Antibody variants against an ArnR1-like winged helix-turn-helix protein

The binder covers a largely helical surface on an archaeal ArnR1-like winged helix-turn-helix domain-containing protein. Segments from both ends and the middle of the target form a patch of leucine, isoleucine and phenylalanine, bordered by a glutamate-rich tail.

Target sequence: MNNPGLKTLLSILQQIKQKEPITFYQLSLMRSRAYGLVSRYLKFCLKNQLIEIHSQHKGRGPYPSKKYQLSPKGHQLINIFEEEKQ

Starting antibody Fv: VH: EVQLVESGGGLVKPGGSLRLSCAASGFTFSSSRMHWVRQTPEKRLEWVATIKYDGNSKYFPDSVKGRFTISRDNAKNSLYLQMNSLRAEDTAVYYCARFYLAIDDDDTRGKEVWGQGTTVTVSS VL: DIVMTQTPLSLSVTPGQPASISCKSSQRLDLLPIFTLLNWYLQKPGQSPQLLIYYASNRFSGVPDRFSGSGSGTDFTLKISRVEAEDVGVYYCMQKQNYRYTFGGGTKVEIK

The predicted pose of the binder on its target:
Amino acid sequence: MNNPGLKTLLSILQQIKQKEPITFYQLSLMRSRAYGLVSRYLKFCLKNQLIEIHSQHKGRGPYPSKKYQLSPKGHQLINIFEEEKQ
Amino acid sequence: EVQLVESGGGLVKPGGSLRLSCAASGFTFSSSRMHWVRQTPEKRLEWVATIKYDGNSKYFPDSVKGRFTISRDNAKNSLYLQMNSLRAEDTAVYYCARFYLAIDDDDTRGKEVWGQGTTVTVSS
Amino acid sequence: DIVMTQTPLSLSVTPGQPASISCKSSQRLDLLPIFTLLNWYLQKPGQSPQLLIYYASNRFSGVPDRFSGSGSGTDFTLKISRVEAEDVGVYYCMQKQNYRYTFGGGTKVEIK
Repeated sequence: MNNPGLKTLLSILQQIKQKEPITFYQLSLMRSRAYGLVSRYLKFCLKNQLIEIHSQHKGRGPYPSKKYQLSPKGHQLINIFEEEKQ
Repeated sequence: EVQLVESGGGLVKPGGSLRLSCAASGFTFSSSRMHWVRQTPEKRLEWVATIKYDGNSKYFPDSVKGRFTISRDNAKNSLYLQMNSLRAEDTAVYYCARFYLAIDDDDTRGKEVWGQGTTVTVSS
Repeated sequence: DIVMTQTPLSLSVTPGQPASISCKSSQRLDLLPIFTLLNWYLQKPGQSPQLLIYYASNRFSGVPDRFSGSGSGTDFTLKISRVEAEDVGVYYCMQKQNYRYTFGGGTKVEIK
């Protein structure tokens, strides 16, 4: 992903902030099971150090489960654009 | 029409105090992050204060921190800058501003707007 | 603080000719690699600053297309393809990457 939509990026970062540490699956559920969109944005966020891996758990299923949290850079980005009533 | 109008500038002695006001109109002031920016006689622009929409978060550069405070009255659409312990280097034209912050192509929180400024002169 | 250094300090331009203004930051403006929180302003004589360019390269509403911004990292440029009389004034860059917003020192543009 080379050019993410800023609105969607900020929305995803806010959801991670609200529920961190959070898995890909949990975040996808918050996004109406938009697995493709969430996967692309998480890869972008990891590549750009907006999020970091908090922990990694080997679950009982075939796939290890990573939990994500905002990095300091991710918090900075959210704070720059936060102007609405809470 | 979107407008910001500053007032309260004047001549003050070093160590003195002055309160600036900014009247906002034509936009939803109570939802907007607001700023004060000053322009020195040498024409340098310096940011001096920020306040978030609800007045609970305030930010200042080190040059004025502890001497200046920013406040807002959302019911009156008004922004204020209280300046204490004034120094000669605080001499400037003071602008209030709302900065443009694009999130997507068609949905912005508001346009960039600056007032016309009010002059503060700190001299003995 | 991030220091923003503008060159030249002044420019005298024949009407219809191009102008170019440089802004350099003391630290990378790379919070997001796909756009930079770097603005350009024009202050016309007797007026307050007005926004020309946001995110390094985007023209603000109503800004003529003869104005263009470019650059990334630490090096940014504002270009005026054909200078007109109404373009006279002082140009400033500003970074918004952190809470401690800083401006360049300004570039005065005059018509000769």

Binder residues carry H: for the heavy chain or L: for the light chain, and target residues have no prefix. Numbering is sequential along each chain. All structures and changes in binding described here come from computation, not measurement. Each variant is made from, and compared with, the baseline: the best design so far.

At the outset, CDR-L1 lies across the hydrophobic patch, CDR-H3 reaches both the first helix and the tail, and CDR-H1 and CDR-H2 meet the end of the last helix and the residues beyond it.

1. H:R109Y, in CDR-H3, leaves predicted binding about the same. Arginine rests against E84 and forms a salt bridge with it, whereas tyrosine lies against K85. Nearby, H:I103 trades L10 for F81, and H:D104 gains hydrogen bonds to the backbone of L6 and K7. Either the salt bridge is worth little or these changes offset its loss. The baseline keeps arginine.

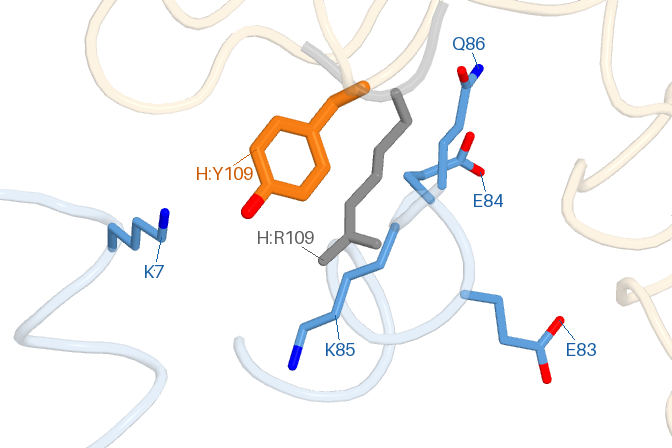
H:R109Y beside K7 and E83 to Q86, with the old side chain gray, the new one orange and target residues blue. Here and below, any dashes link polar atoms that lie close in one sampled model; the text follows the consensus of the predictions, so the two can differ.

2. L:F35M, in CDR-L1, is predicted to be tolerated, with no clear gain. Phenylalanine contacts L6, and the flexible methionine keeps that contact while also reaching F81. A nonpolar side chain apparently does not need a ring to serve here. The substitution is not carried forward.

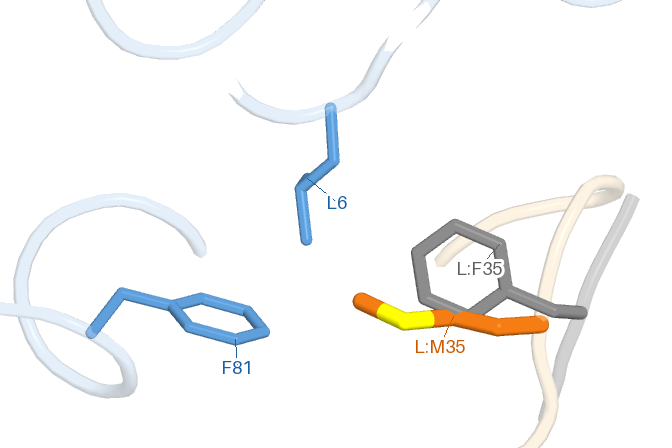
L:F35M with target residues L6 and F81.

3. L:Y55H, in CDR-L2, performs on a par with the baseline in silico and is not kept. Tyrosine sits against F81, which the smaller histidine only grazes. H:I103 takes over from H:L101 in touching F81, H:S31 meets E84, and H:R109 approaches the like charge of K7. These gains and losses may roughly cancel.

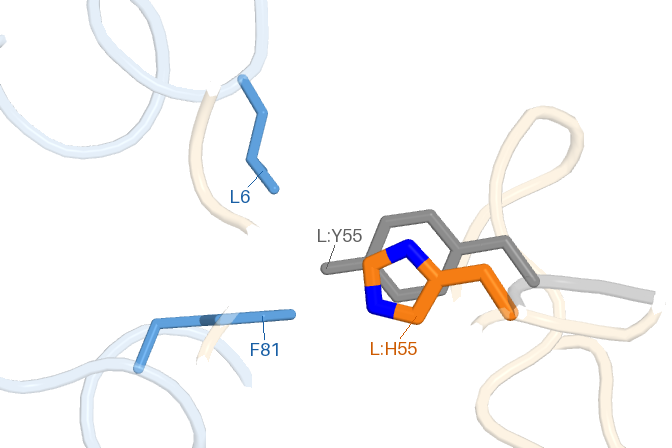
L:Y55H shown with L6 and F81 of the target.

4. H:I103E and H:D104I are made together in CDR-H3, and predicted binding is weaker. In the baseline, H:I103 nestles among L6, K7 and L10, while H:D104 just brushes K7. The variant cannot be placed reliably on the target, so its contacts are unknown. Putting a charge against leucines is a plausible cost, but the two effects cannot be separated. Both substitutions are dropped.

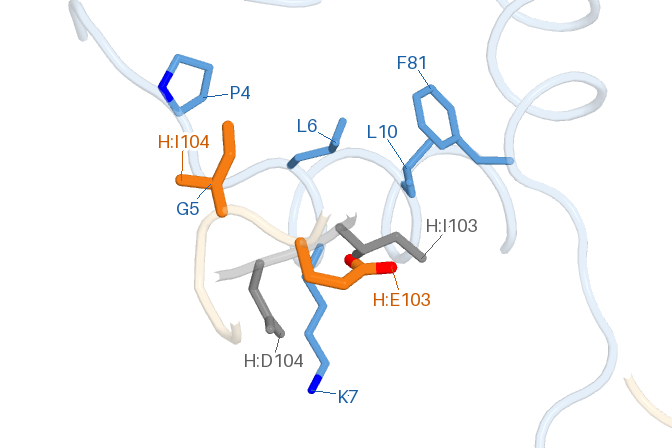
H:I103E and H:D104I with target residues P4 to K7, L10 and F81.

5. For H:L101K, also in CDR-H3, the predicted effect is neutral. Leucine touches F81 and E83; lysine instead donates a hydrogen bond to the backbone of E82. H:D104 also settles against L6 and bonds to the backbone of L6 and K7. Polar contacts seem to compensate for the lost packing without improving on it, and leucine stays.

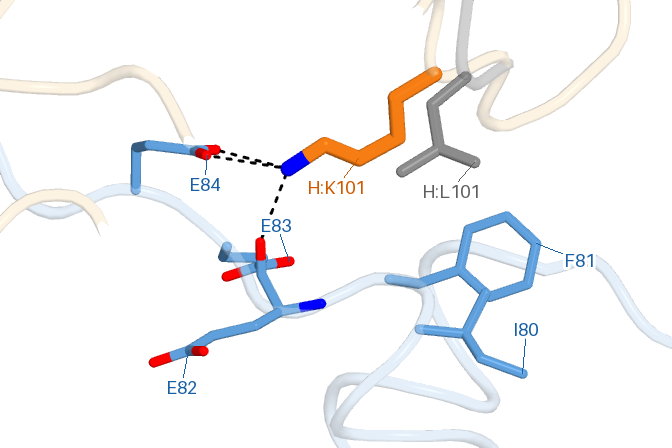
H:L101K alongside the target stretch from I80 to E84.

6. H:S30Y, in CDR-H1, makes no appreciable difference to predicted binding. Serine has no lasting contact with the target, and even the much larger tyrosine only skims E84. H:I103 and L:F35 both pick up F81, without evident benefit. The position is probably too peripheral to contribute much, and the baseline stands.

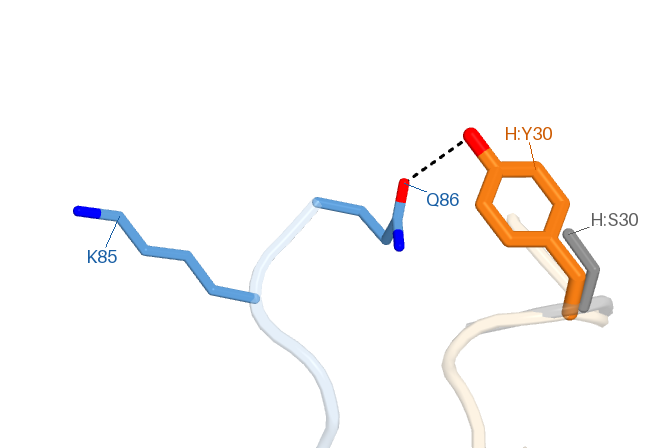
H:S30Y with K85 and Q86 of the target.

7. H:Y53K, in CDR-H2, outperforms the baseline in silico. Tyrosine lies along E84 and K85, while lysine makes only glancing contact with E83. Elsewhere, H:I103 gains F81, and H:D104 touches L6 and bonds to its backbone. Similar CDR-H3 contacts bring no net gain in variants 1 and 5, so a likelier explanation is that a positive charge suits the acidic tail, even without a salt bridge. H:K53 joins the baseline.

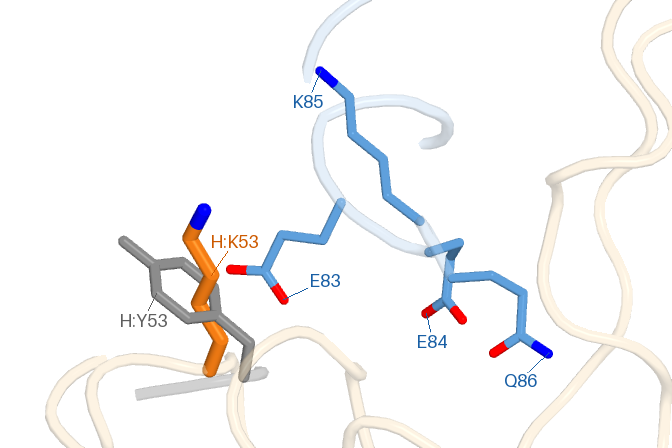
H:Y53K beside the target's tail, E83 to Q86.

8. L:P33E, in CDR-L1, is predicted to be damaging. Proline rests on N48, whereas glutamate scarcely reaches N48 and K73, and the binder shifts on the target. The heavy chain gains tail contacts, including a salt bridge from H:K52 to E83. However, H:R33 loses its hydrogen bond to the N79 backbone, H:L101 leaves I80, and H:I103 leaves K7. Proline's rigidity may hold the loop in a shape that seats the whole binder, and it is retained.

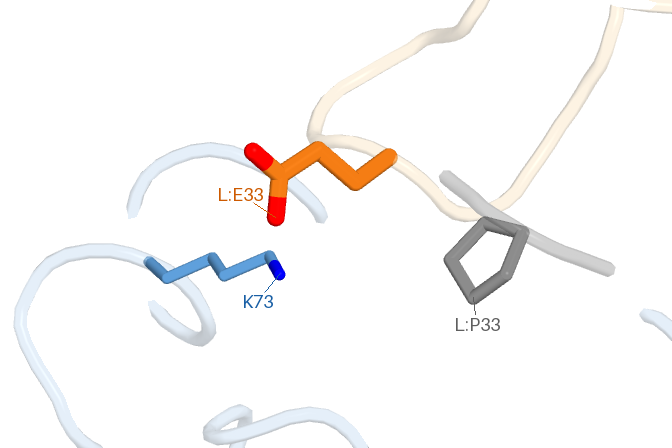
L:P33E near target K73, with the old binder superimposed on the new pose.

9. With L:I34F, in CDR-L1, predicted binding is essentially unchanged. Isoleucine contacts N3 and P4, while phenylalanine contacts only N3; elsewhere, H:K52 adds packing against E82. In this setting the larger ring finds no additional surface to cover, which may be why it adds nothing. The baseline is unaltered.

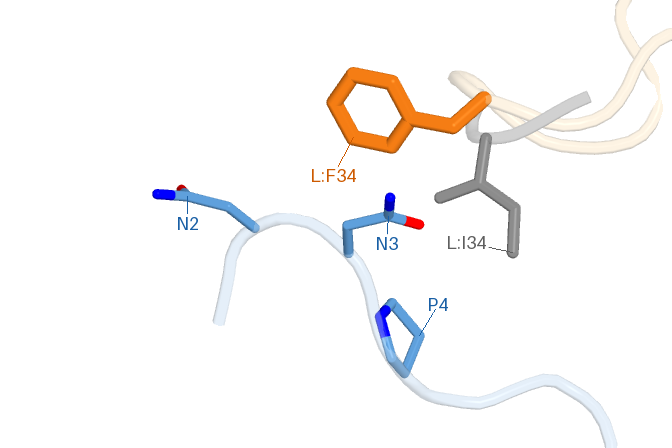
L:I34F with target residues N2, N3 and P4.

10. Combining H:I103F in CDR-H3 with L:L31F in CDR-L1 makes predicted binding far weaker. Beforehand, H:I103 fits against L6, K7, L10 and F81, while L:L31 touches K73 and Q76 and hydrogen bonds to K73 through its backbone. No dependable model of the new complex emerges. Either ring might crowd its site, but this pair alone cannot show which is responsible. The variant is set aside.

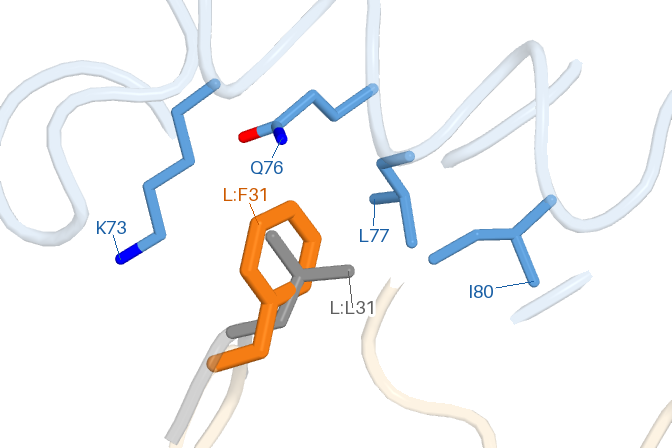
L:L31F with target residues K73, Q76, L77 and I80.

11. The predicted effect of L:F35L, in CDR-L1, is positive. Phenylalanine touches both L6 and F81 in the current baseline, and leucine keeps only F81, so the contacts do not explain the gain. A compact, branched side chain may fit more comfortably than either the ring or the flexible methionine of variant 2, although methionine was tested on an earlier baseline. L:L35 is carried forward.

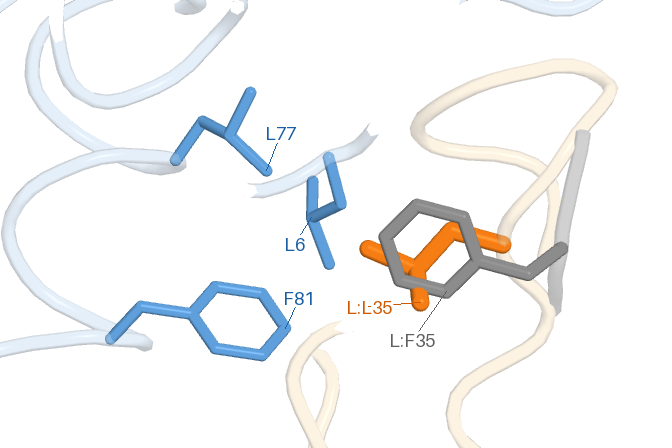
L:F35L among target residues L6, L77 and F81.

12. H:G110D, in CDR-H3, underperforms in silico. Glycine lightly touches Q86, whereas aspartate brings a negative charge close to E84. Along the same loop, H:D104 loses its packing against L6 and its hydrogen bonds to the backbone of L6 and K7. Both charge repulsion and a disturbed loop shape could contribute. Glycine remains in the baseline.

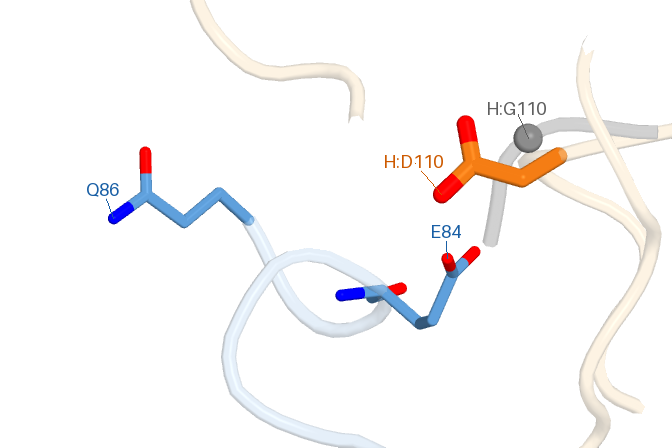
H:G110D with E84 and Q86 of the target.

13. L:Y55N, in CDR-L2, weakens predicted binding and is not adopted. Tyrosine lies against F81, but asparagine makes no persistent target contact. H:L101 also loses I80, and H:D104 no longer rests on L6. Since histidine is tolerated in variant 3, the inference is that a ring able to reach F81, even lightly, serves better than a short amide.

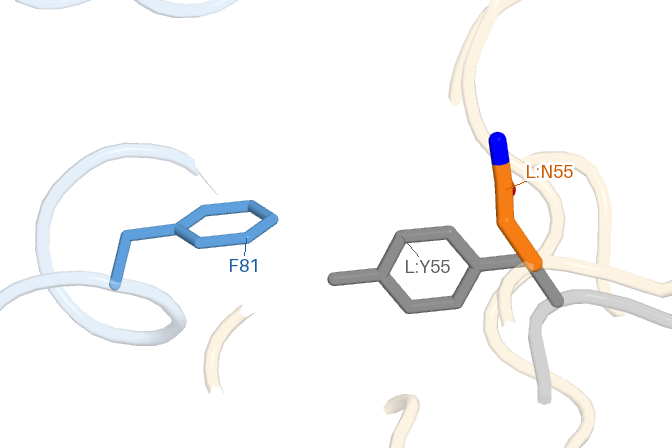
L:Y55N with target residue F81.

14. H:G110H, in CDR-H3, has a negative predicted effect. Where glycine only grazes Q86, histidine contacts E84 and Q86 and bonds to the E84 backbone, while H:K52 and H:K53 gain contacts with E83. Yet H:I103 and H:D104 both lose their hold on L6. Aspartate at this position also loosens H:D104, suggesting that glycine permits the loop shape needed to reach the first helix. Glycine is kept.

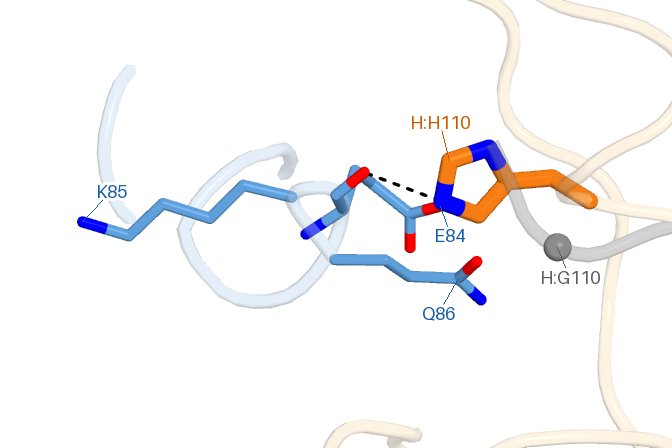
H:G110H beside target residues E84, K85 and Q86.

15. L:L31F and L:I34F are made together in CDR-L1, and predicted binding is stronger. L:L31 contacts only K73 in this baseline; L:F31 preserves that packing and the backbone hydrogen bond while extending over Q76, L77 and I80. L:F34 retains the N3 and P4 contacts and adds L6 and F44. Broader coverage of the hydrophobic patch probably explains the gain. Neither ring can take sole credit, since L:L31F is untested alone and the neutral result for L:I34F predates L:F35L. Both enter the baseline.

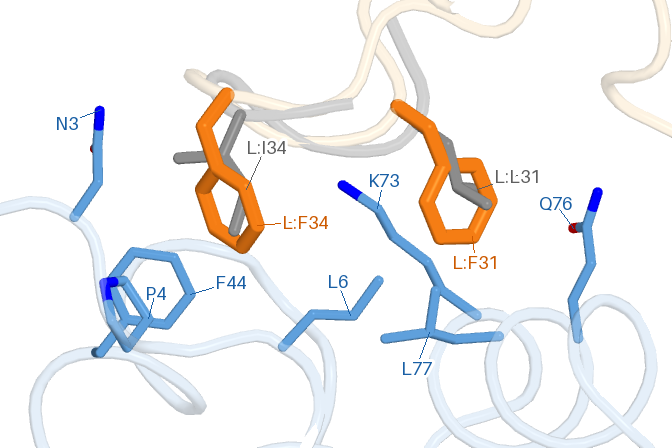
L:L31F and L:I34F with target residues N3, P4, L6, F44, K73, Q76 and L77.

16. H:I103Y, in CDR-H3, is predicted to be damaging. Isoleucine contacts L6, K7, L10 and F81, and tyrosine keeps all but L6. The site appears to prefer a branched aliphatic side chain to a bulky ring. That reading also makes H:I103F the likelier cause of the decline in variant 10, though it does not prove it. Isoleucine stays.

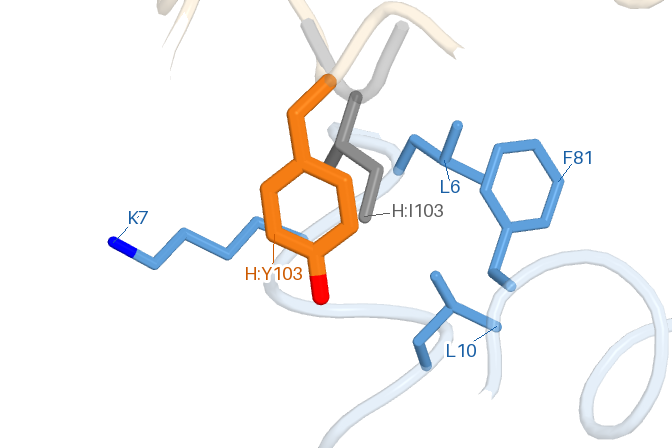
H:I103Y among target residues L6, K7, L10 and F81.

17. H:K52N, in CDR-H2, is predicted to be tolerated, about level with the baseline. Lysine forms a salt bridge with E82, which the shorter asparagine hardly reaches. Surface salt bridges often yield little because both charges are already well solvated by water, and that may apply here. The substitution is not taken up.

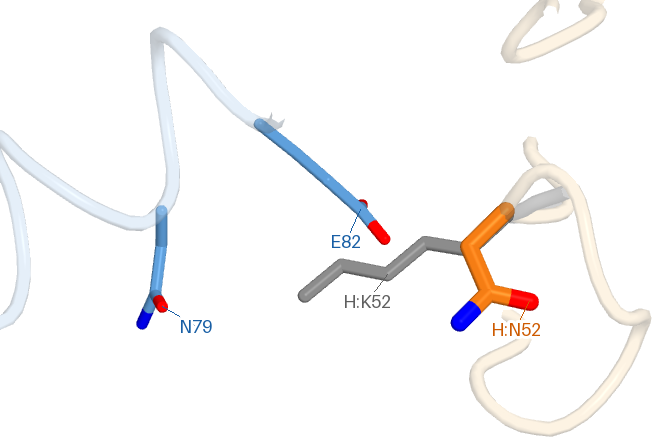
H:K52N with N79 and E82 of the target.

The best design overall is variant 15, which carries H:Y53K, L:L31F, L:I34F and L:F35L. Its predicted binding is far stronger than that of the starting design, and its interface is modelled with moderate confidence.

Final sequence: VH: EVQLVESGGGLVKPGGSLRLSCAASGFTFSSSRMHWVRQTPEKRLEWVATIKKDGNSKYFPDSVKGRFTISRDNAKNSLYLQMNSLRAEDTAVYYCARFYLAIDDDDTRGKEVWGQGTTVTVSS VL: DIVMTQTPLSLSVTPGQPASISCKSSQRLDFLPFLTLLNWYLQKPGQSPQLLIYYASNRFSGVPDRFSGSGSGTDFTLKISRVEAEDVGVYYCMQKQNYRYTFGGGTKVEIK

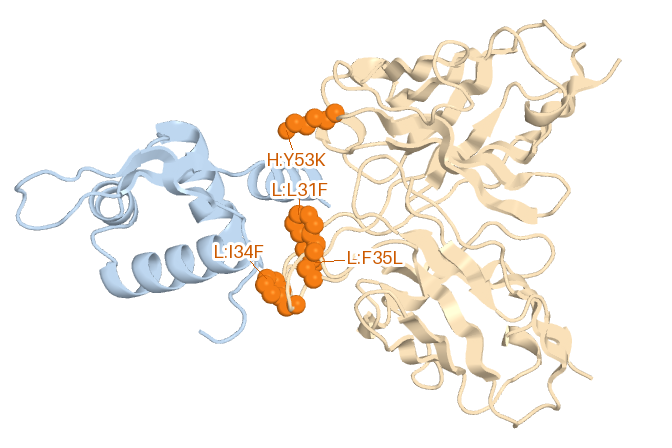
The final complex, with the target pale blue, the binder pale orange and side chains that differ from the start as orange spheres.

Against this target, the predictions favor well-fitted nonpolar coverage of L6, F44, L77, I80 and F81. In CDR-L1, that means the aromatic pair L:F31 and L:F34, a compact leucine at L:35 and a rigid proline at L:33. They also favor a ring at L:55 facing F81 and isoleucine at H:103 against the first helix, with glycine at H:110 apparently helping H:D104 reach the backbone there. L:L32 and L:L37 add packing, and H:R33, L:Q97 and L:Y99 hydrogen bond to the last helix, although no variant tests them.

Near the acidic tail, the predictions prefer lysine to tyrosine at H:53, while the individual salt bridges from H:K52 and H:R109 appear replaceable. They argue against a ring, and probably a charge, at H:103, as well as glutamate at L:33, a short amide at L:55, and aspartate or histidine at H:110. Extra contacts with the tail are predicted to be a poor trade when they cost the binder its grip on the helices.